Scientist: The target is a BPSL0761 family protein from Pseudomonas: MPIRRTIATVATRQFLKSLSRDTRLPVDIQQTAQQLLEQFPTGQDVLTLARRESYLQETVGFSQVFFSLGEGESAEQLQALINADASEV

The starting design is a 79-residue minibinder: SMMIALMVLRLQQKLQRFKNADSVSAKKIKALLHVSREDRRDARAKRKTANKEDKKEYKRLIKQLSDIIDELNKMLAAV

How does it sit?

Colleague: Its first two helices lie against target residues including L49, Y55, L56, F62 and F66, with salt bridges to the target's D45, R52 and E53. All structures and binding effects here come from computation, not measurement.

Scientist: Binder R10 forms a salt bridge with target E53, hydrogen-bonds to the Q64 backbone and touches V65 and F66. Does R to A at position 10 strengthen binding?

Colleague: No, predicted binding gets weaker, and no reliable pose emerges. Alanine is probably too short to replace those contacts.

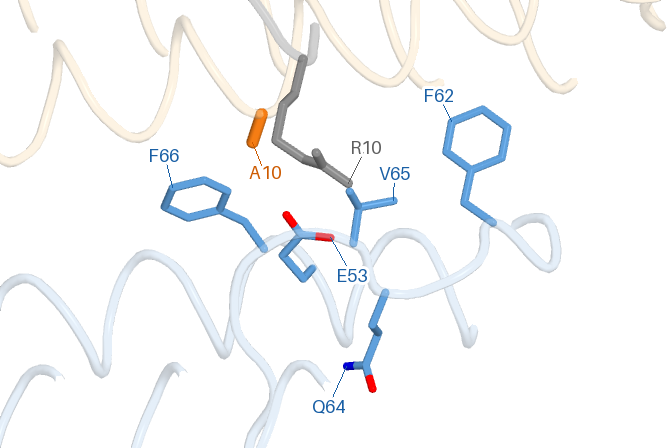
R to A at position 10, old side chain gray and new orange, with target E53, F62, Q64, V65 and F66 in blue. Throughout, dashed lines are the polar contacts of just the one model drawn; only those that persist from model to model count as bonds in the text.

Scientist: Binder L6 rests on target F66. Does L to E at position 6 favour binding or disfavour it?

Colleague: It strongly disfavours predicted binding, leaving the pose uncertain. A charge beside that aromatic ring is probably costly to bury.

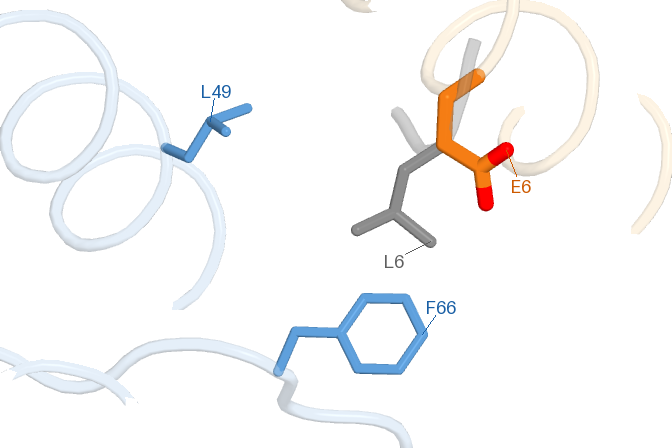
L to E at position 6, near target L49 and F66.

Scientist: Binder R10 reaches target E53 and F66, while binder K27 grazes target T59. Is complex formation favoured by R to M at position 10 with K to Q at position 27?

Colleague: It is predicted to be disfavoured, with no dependable pose. Losing arginine's polar contacts may matter, but the changes aren't separated.

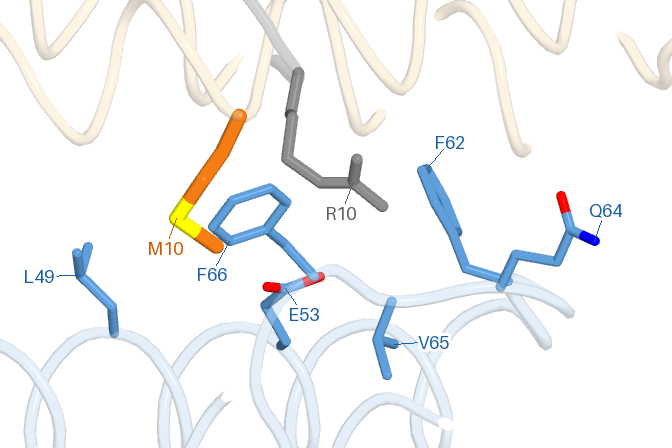
R to M at position 10, near target E53, F62, Q64 and F66.

Scientist: Binder V35 nestles against target R52, Y55 and L56. Is V to Q at position 35 bad news for binding?

Colleague: Yes, very bad news in the prediction, and the binder has no clear placement. A longer, polar side chain probably fits this largely hydrophobic spot poorly.

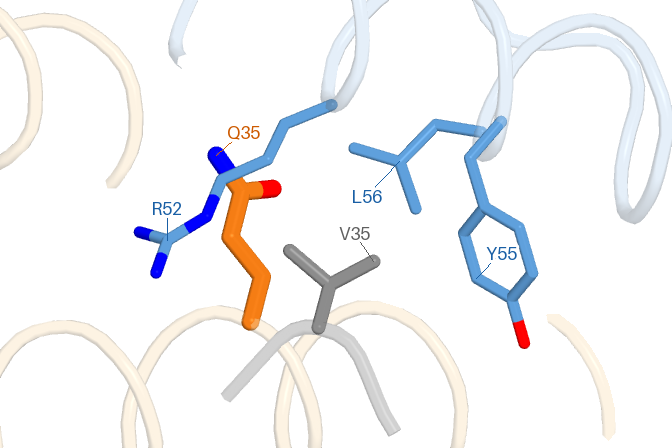
V to Q at position 35, near target R52, Y55 and L56.

Scientist: Binder K14 lies against target L56 and F62. With K to I at position 14, would binding get stronger?

Colleague: Yes, it is predicted to, and this becomes the best design so far. I14 touches target F62. Binder R10 loses its bonds to target E53 and Q64 and hydrogen-bonds to the S63 backbone instead. The hydrophobic patch likely prefers an uncharged neighbour.

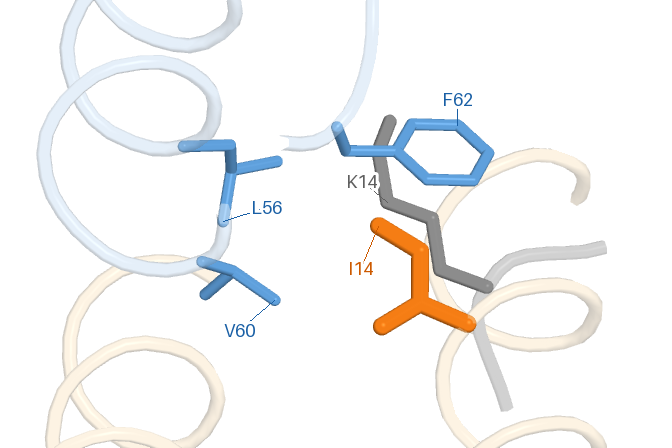
K to I at position 14, near target L56, V60 and F62.

Scientist: Binder L9 has no steady contact, and D39 forms a salt bridge with target R52. Should L to F at position 9 with D to T at position 39 bind worse than the best design so far?

Colleague: No, it is expected to bind better, and both changes stay. F9 meets target F66, while T39 only brushes target R52. That arginine now touches binder M7 and is no longer close to binder R41. Aromatic packing and reduced repulsion could both contribute.

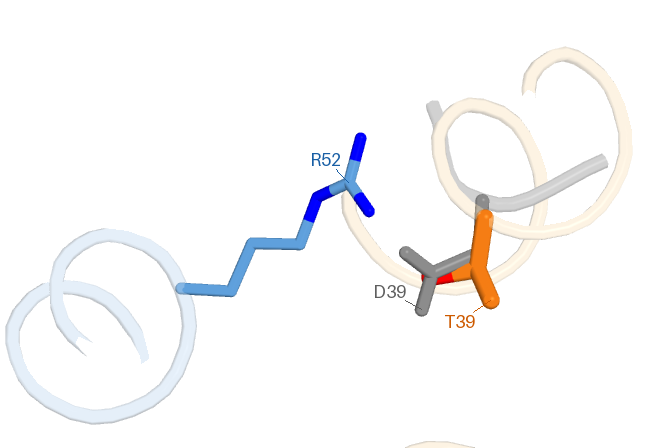
D to T at position 39, near target R52.

Scientist: Binder F18 touches target V60, and T39 skims target R52. Does F to W at position 18 with T to Q at position 39 strengthen binding?

Colleague: No, predicted binding stays about the same, so neither is kept. W18 still touches target V60, and Q39 hydrogen-bonds to target R52. That bond may merely replace one with water.

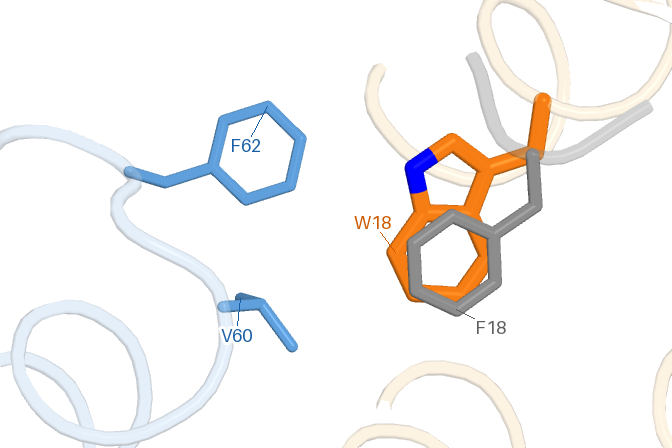
F to W at position 18, near target V60 and F62.

Scientist: Binder R10 bonds to the target's S63 backbone, while D70, on the binder's third helix, has no steady contact. Does R to I at position 10 with D to K at position 70 favour binding or disfavour it?

Colleague: It favours predicted binding, and both are carried forward. I10 sits against target E53, F62 and F66. Binder Q13 gains target F62, and binder I14 gains target L56. Better hydrophobic packing is plausible, though neither change is tested alone.

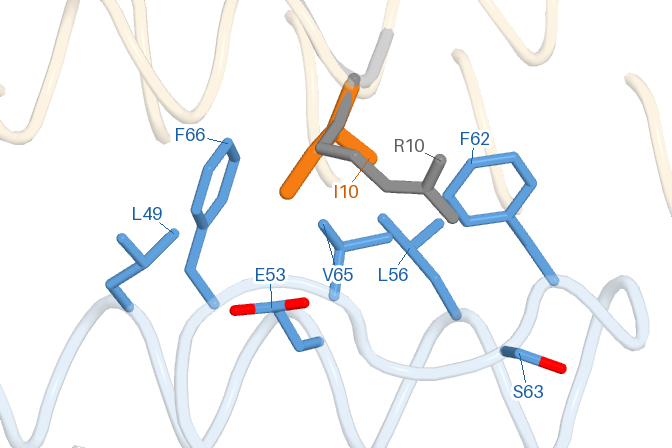
R to I at position 10, near target E53, F62, S63 and F66.

Scientist: With I10 against those three target residues, is complex formation favoured or disfavoured by I to M at position 10?

Colleague: Disfavoured, in the prediction. M10 reaches the same residues, but binder Q13 loses target F62. The stiffer, branched isoleucine may fit better, so hydrophobicity alone seems insufficient.

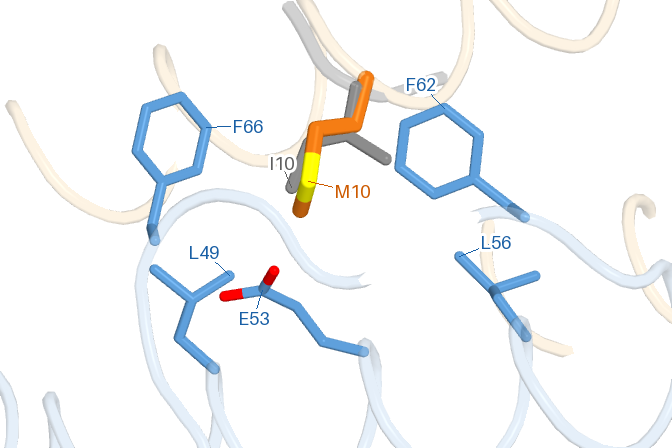
I to M at position 10, near target E53, F62 and F66.

Scientist: Binder A31 touches target Y55 and T59, and binder E38 has a salt bridge to target R52. Is A to V at position 31 with E to F at position 38 bad news?

Colleague: Yes, for predicted binding. V31 adds target V60, but F38 hardly reaches target R52. Binder H34 loses target Y55, and binder V35 loses target R52. Extra bulk at either site may nudge the second helix away.

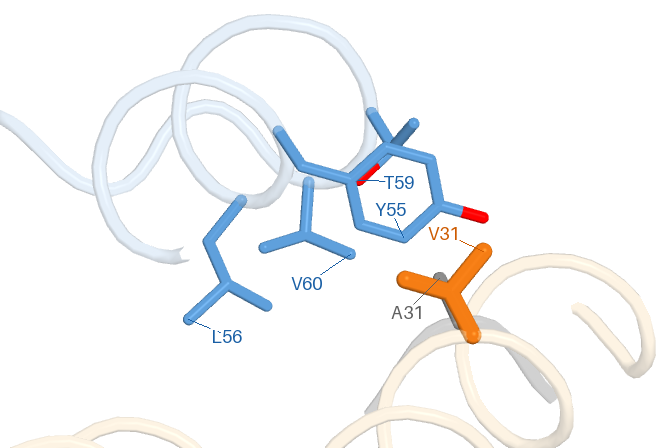
A to V at position 31, near target Y55, L56, T59 and V60.

Scientist: Binder R17 leans on target F62, and E38 pairs with target R52. With R to W at position 17 and E to W at position 38, would binding get stronger?

Colleague: No, it is predicted to weaken instead. W17 covers target G61 and F62, and W38 lies on target R52. The large rings may not make up for the charged side chains they replace.

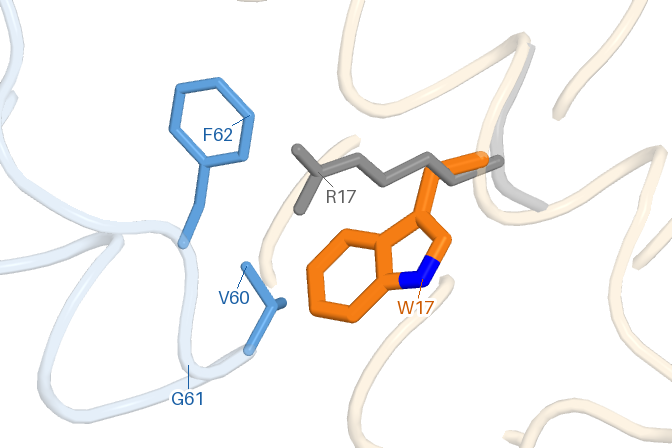
R to W at position 17, near target V60, G61 and F62.

Scientist: Binder F18 contacts target V60, and D42 forms a salt bridge with target R52. Should the variant with F to L at position 18 and D to H at position 42 bind worse?

Colleague: Yes, it is modelled as worse than the best design so far. L18 has no lasting contact, and H42 only grazes target T48 and R52, although binder E38 gains packing against that arginine. Either loss could be responsible.

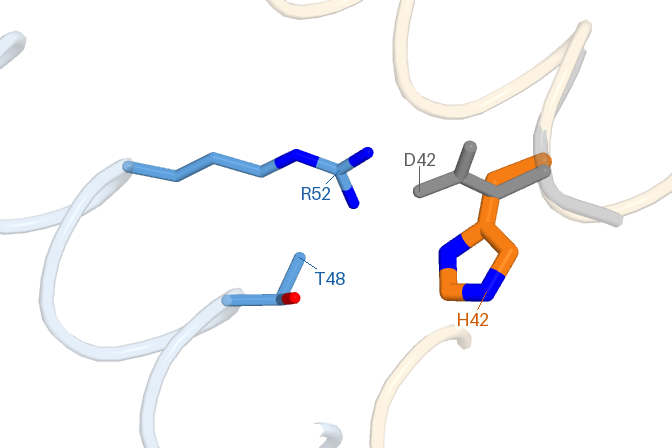
D to H at position 42, near target T48 and R52.

Scientist: Binder M7 touches target L49 and R52, and binder A31 touches target Y55 and T59. Does M to L at position 7 with A to S at position 31 strengthen binding?

Colleague: No, computed binding is about the same. Both keep their partners. Binder M3 trades target P41, L49 and F67 for T48, and binder T39 hydrogen-bonds to target R52, so gains and losses may cancel.

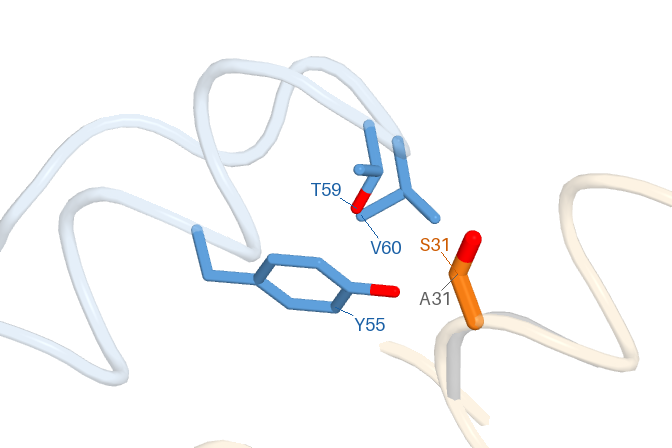
A to S at position 31, near target Y55, T59 and V60.

Scientist: Binder K28 just brushes target T59 and V60. Does K to A at position 28 favour binding or disfavour it?

Colleague: Neither, the prediction suggests. A28 still skims target V60, so the lysine probably contributes little.

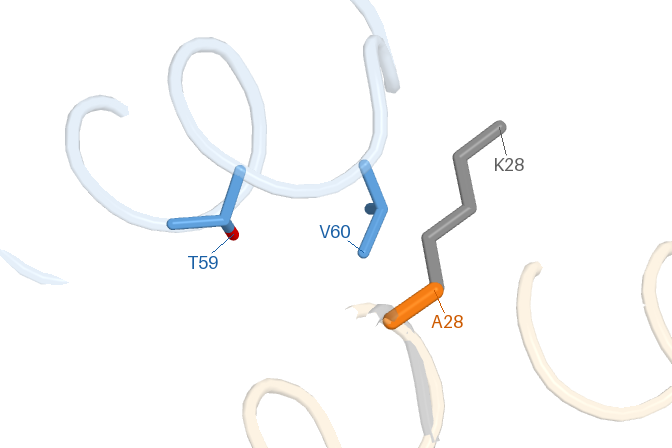
K to A at position 28, near target T59 and V60.

Scientist: Binder E38 has its salt bridge to target R52. Is complex formation favoured or disfavoured by E to N at position 38?

Colleague: Neither; predicted formation is essentially unaffected. A backbone hydrogen bond links N38 to target R52. The bridge seems dispensable, perhaps because binder D42 also pairs with that arginine.

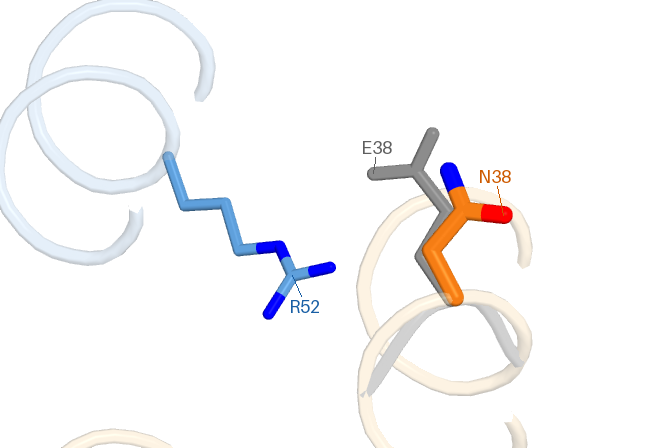
E to N at position 38, near target R52.

Scientist: Binder R17 rests on target F62, and binder K70 has no steady partner. Is R to K at position 17 with K to D at position 70 bad news?

Colleague: No, neither good nor bad, as modelled. K17 scarcely reaches target F62, and D70 makes no steady contact. This hints that the earlier gain owes more to position 10 than to 70, without isolating it.

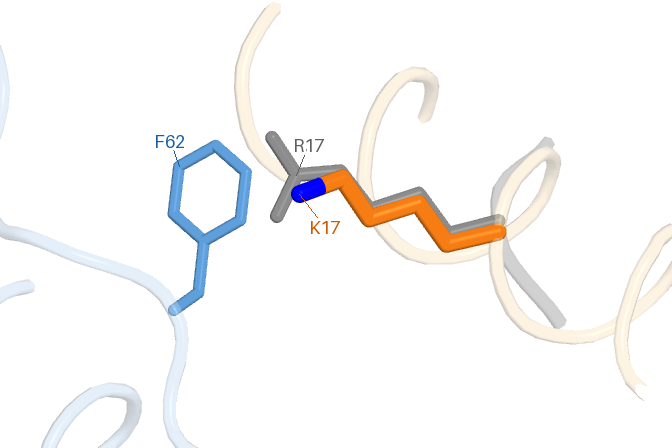
R to K at position 17, near target F62.

Scientist: Binder A31 sits against target Y55 and T59, and binder L32 now grazes target L56. With A to L at position 31 and L to K at position 32, would binding get stronger?

Colleague: No, it is predicted to weaken greatly, with no trustworthy pose. Crowding at 31, a charge near target L56, or both could explain it.

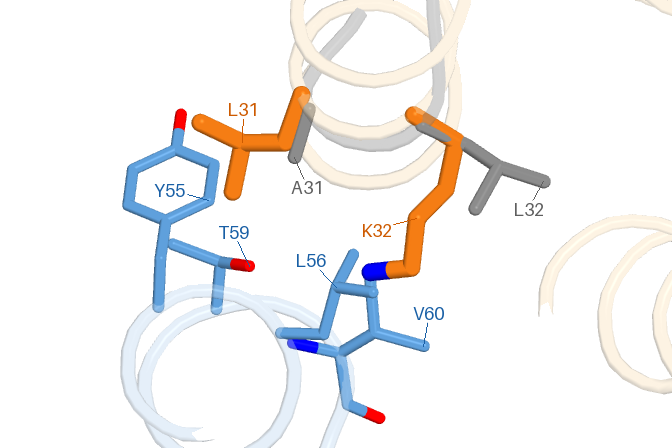
A to L at position 31 and L to K at position 32, laid onto the earlier design's pose near target Y55, L56, T59 and V60.

Scientist: Binder L6 now touches target L49 and F66, while binder R47 has no steady contact. Should L to P at position 6 with R to K at position 47 bind worse?

Colleague: No, it is expected to bind about as well. P6 keeps target F66, and K47 stays unengaged. Proline usually disrupts helices, but may be tolerated because it is nonpolar and near the helix's start.

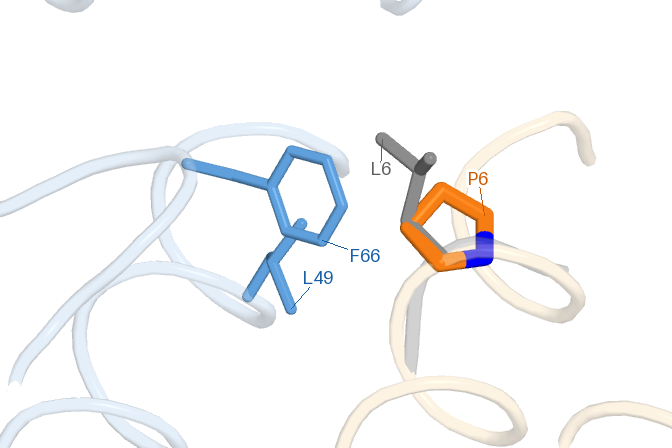
L to P at position 6, near target L49 and F66.

Scientist: Which design is best overall?

Colleague: The one carrying F9, I10, I14, T39 and K70. It has a confidently modelled interface and is predicted to bind far better than the start: SMMIALMVFILQQILQRFKNADSVSAKKIKALLHVSRETRRDARAKRKTANKEDKKEYKRLIKQLSDIIKELNKMLAAV

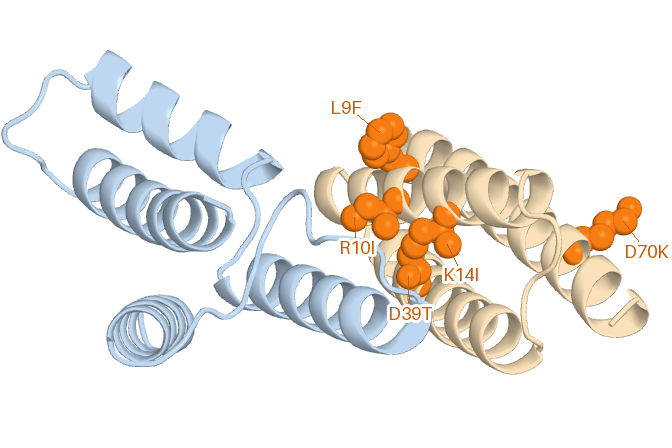
The final complex, target pale blue and binder pale orange, with side chains that differ from the start as orange spheres.

Scientist: What does this target want from a binder?

Colleague: The predictions favour a hydrophobic first helix facing target L49, L56, V60, F62 and F66. The best design offers branched isoleucines at 10 and 14, aromatic rings at 9 and 18, and nonpolar residues at 3, 6 and 7. On the second helix, they favour valine at 35 and probably a small residue at 31, both against target Y55. Binder D42 and K46 supply opposite charges for target R52 and D45, while the charges at binder positions 28 and 38 appear optional.

They disfavour glutamate at 6, glutamine at 35, and alanine or methionine at 10. Paired changes also caution, less certainly, against bulk at 31, large rings at 17 or 38, lysine at 32, and giving up F18 and D42 together.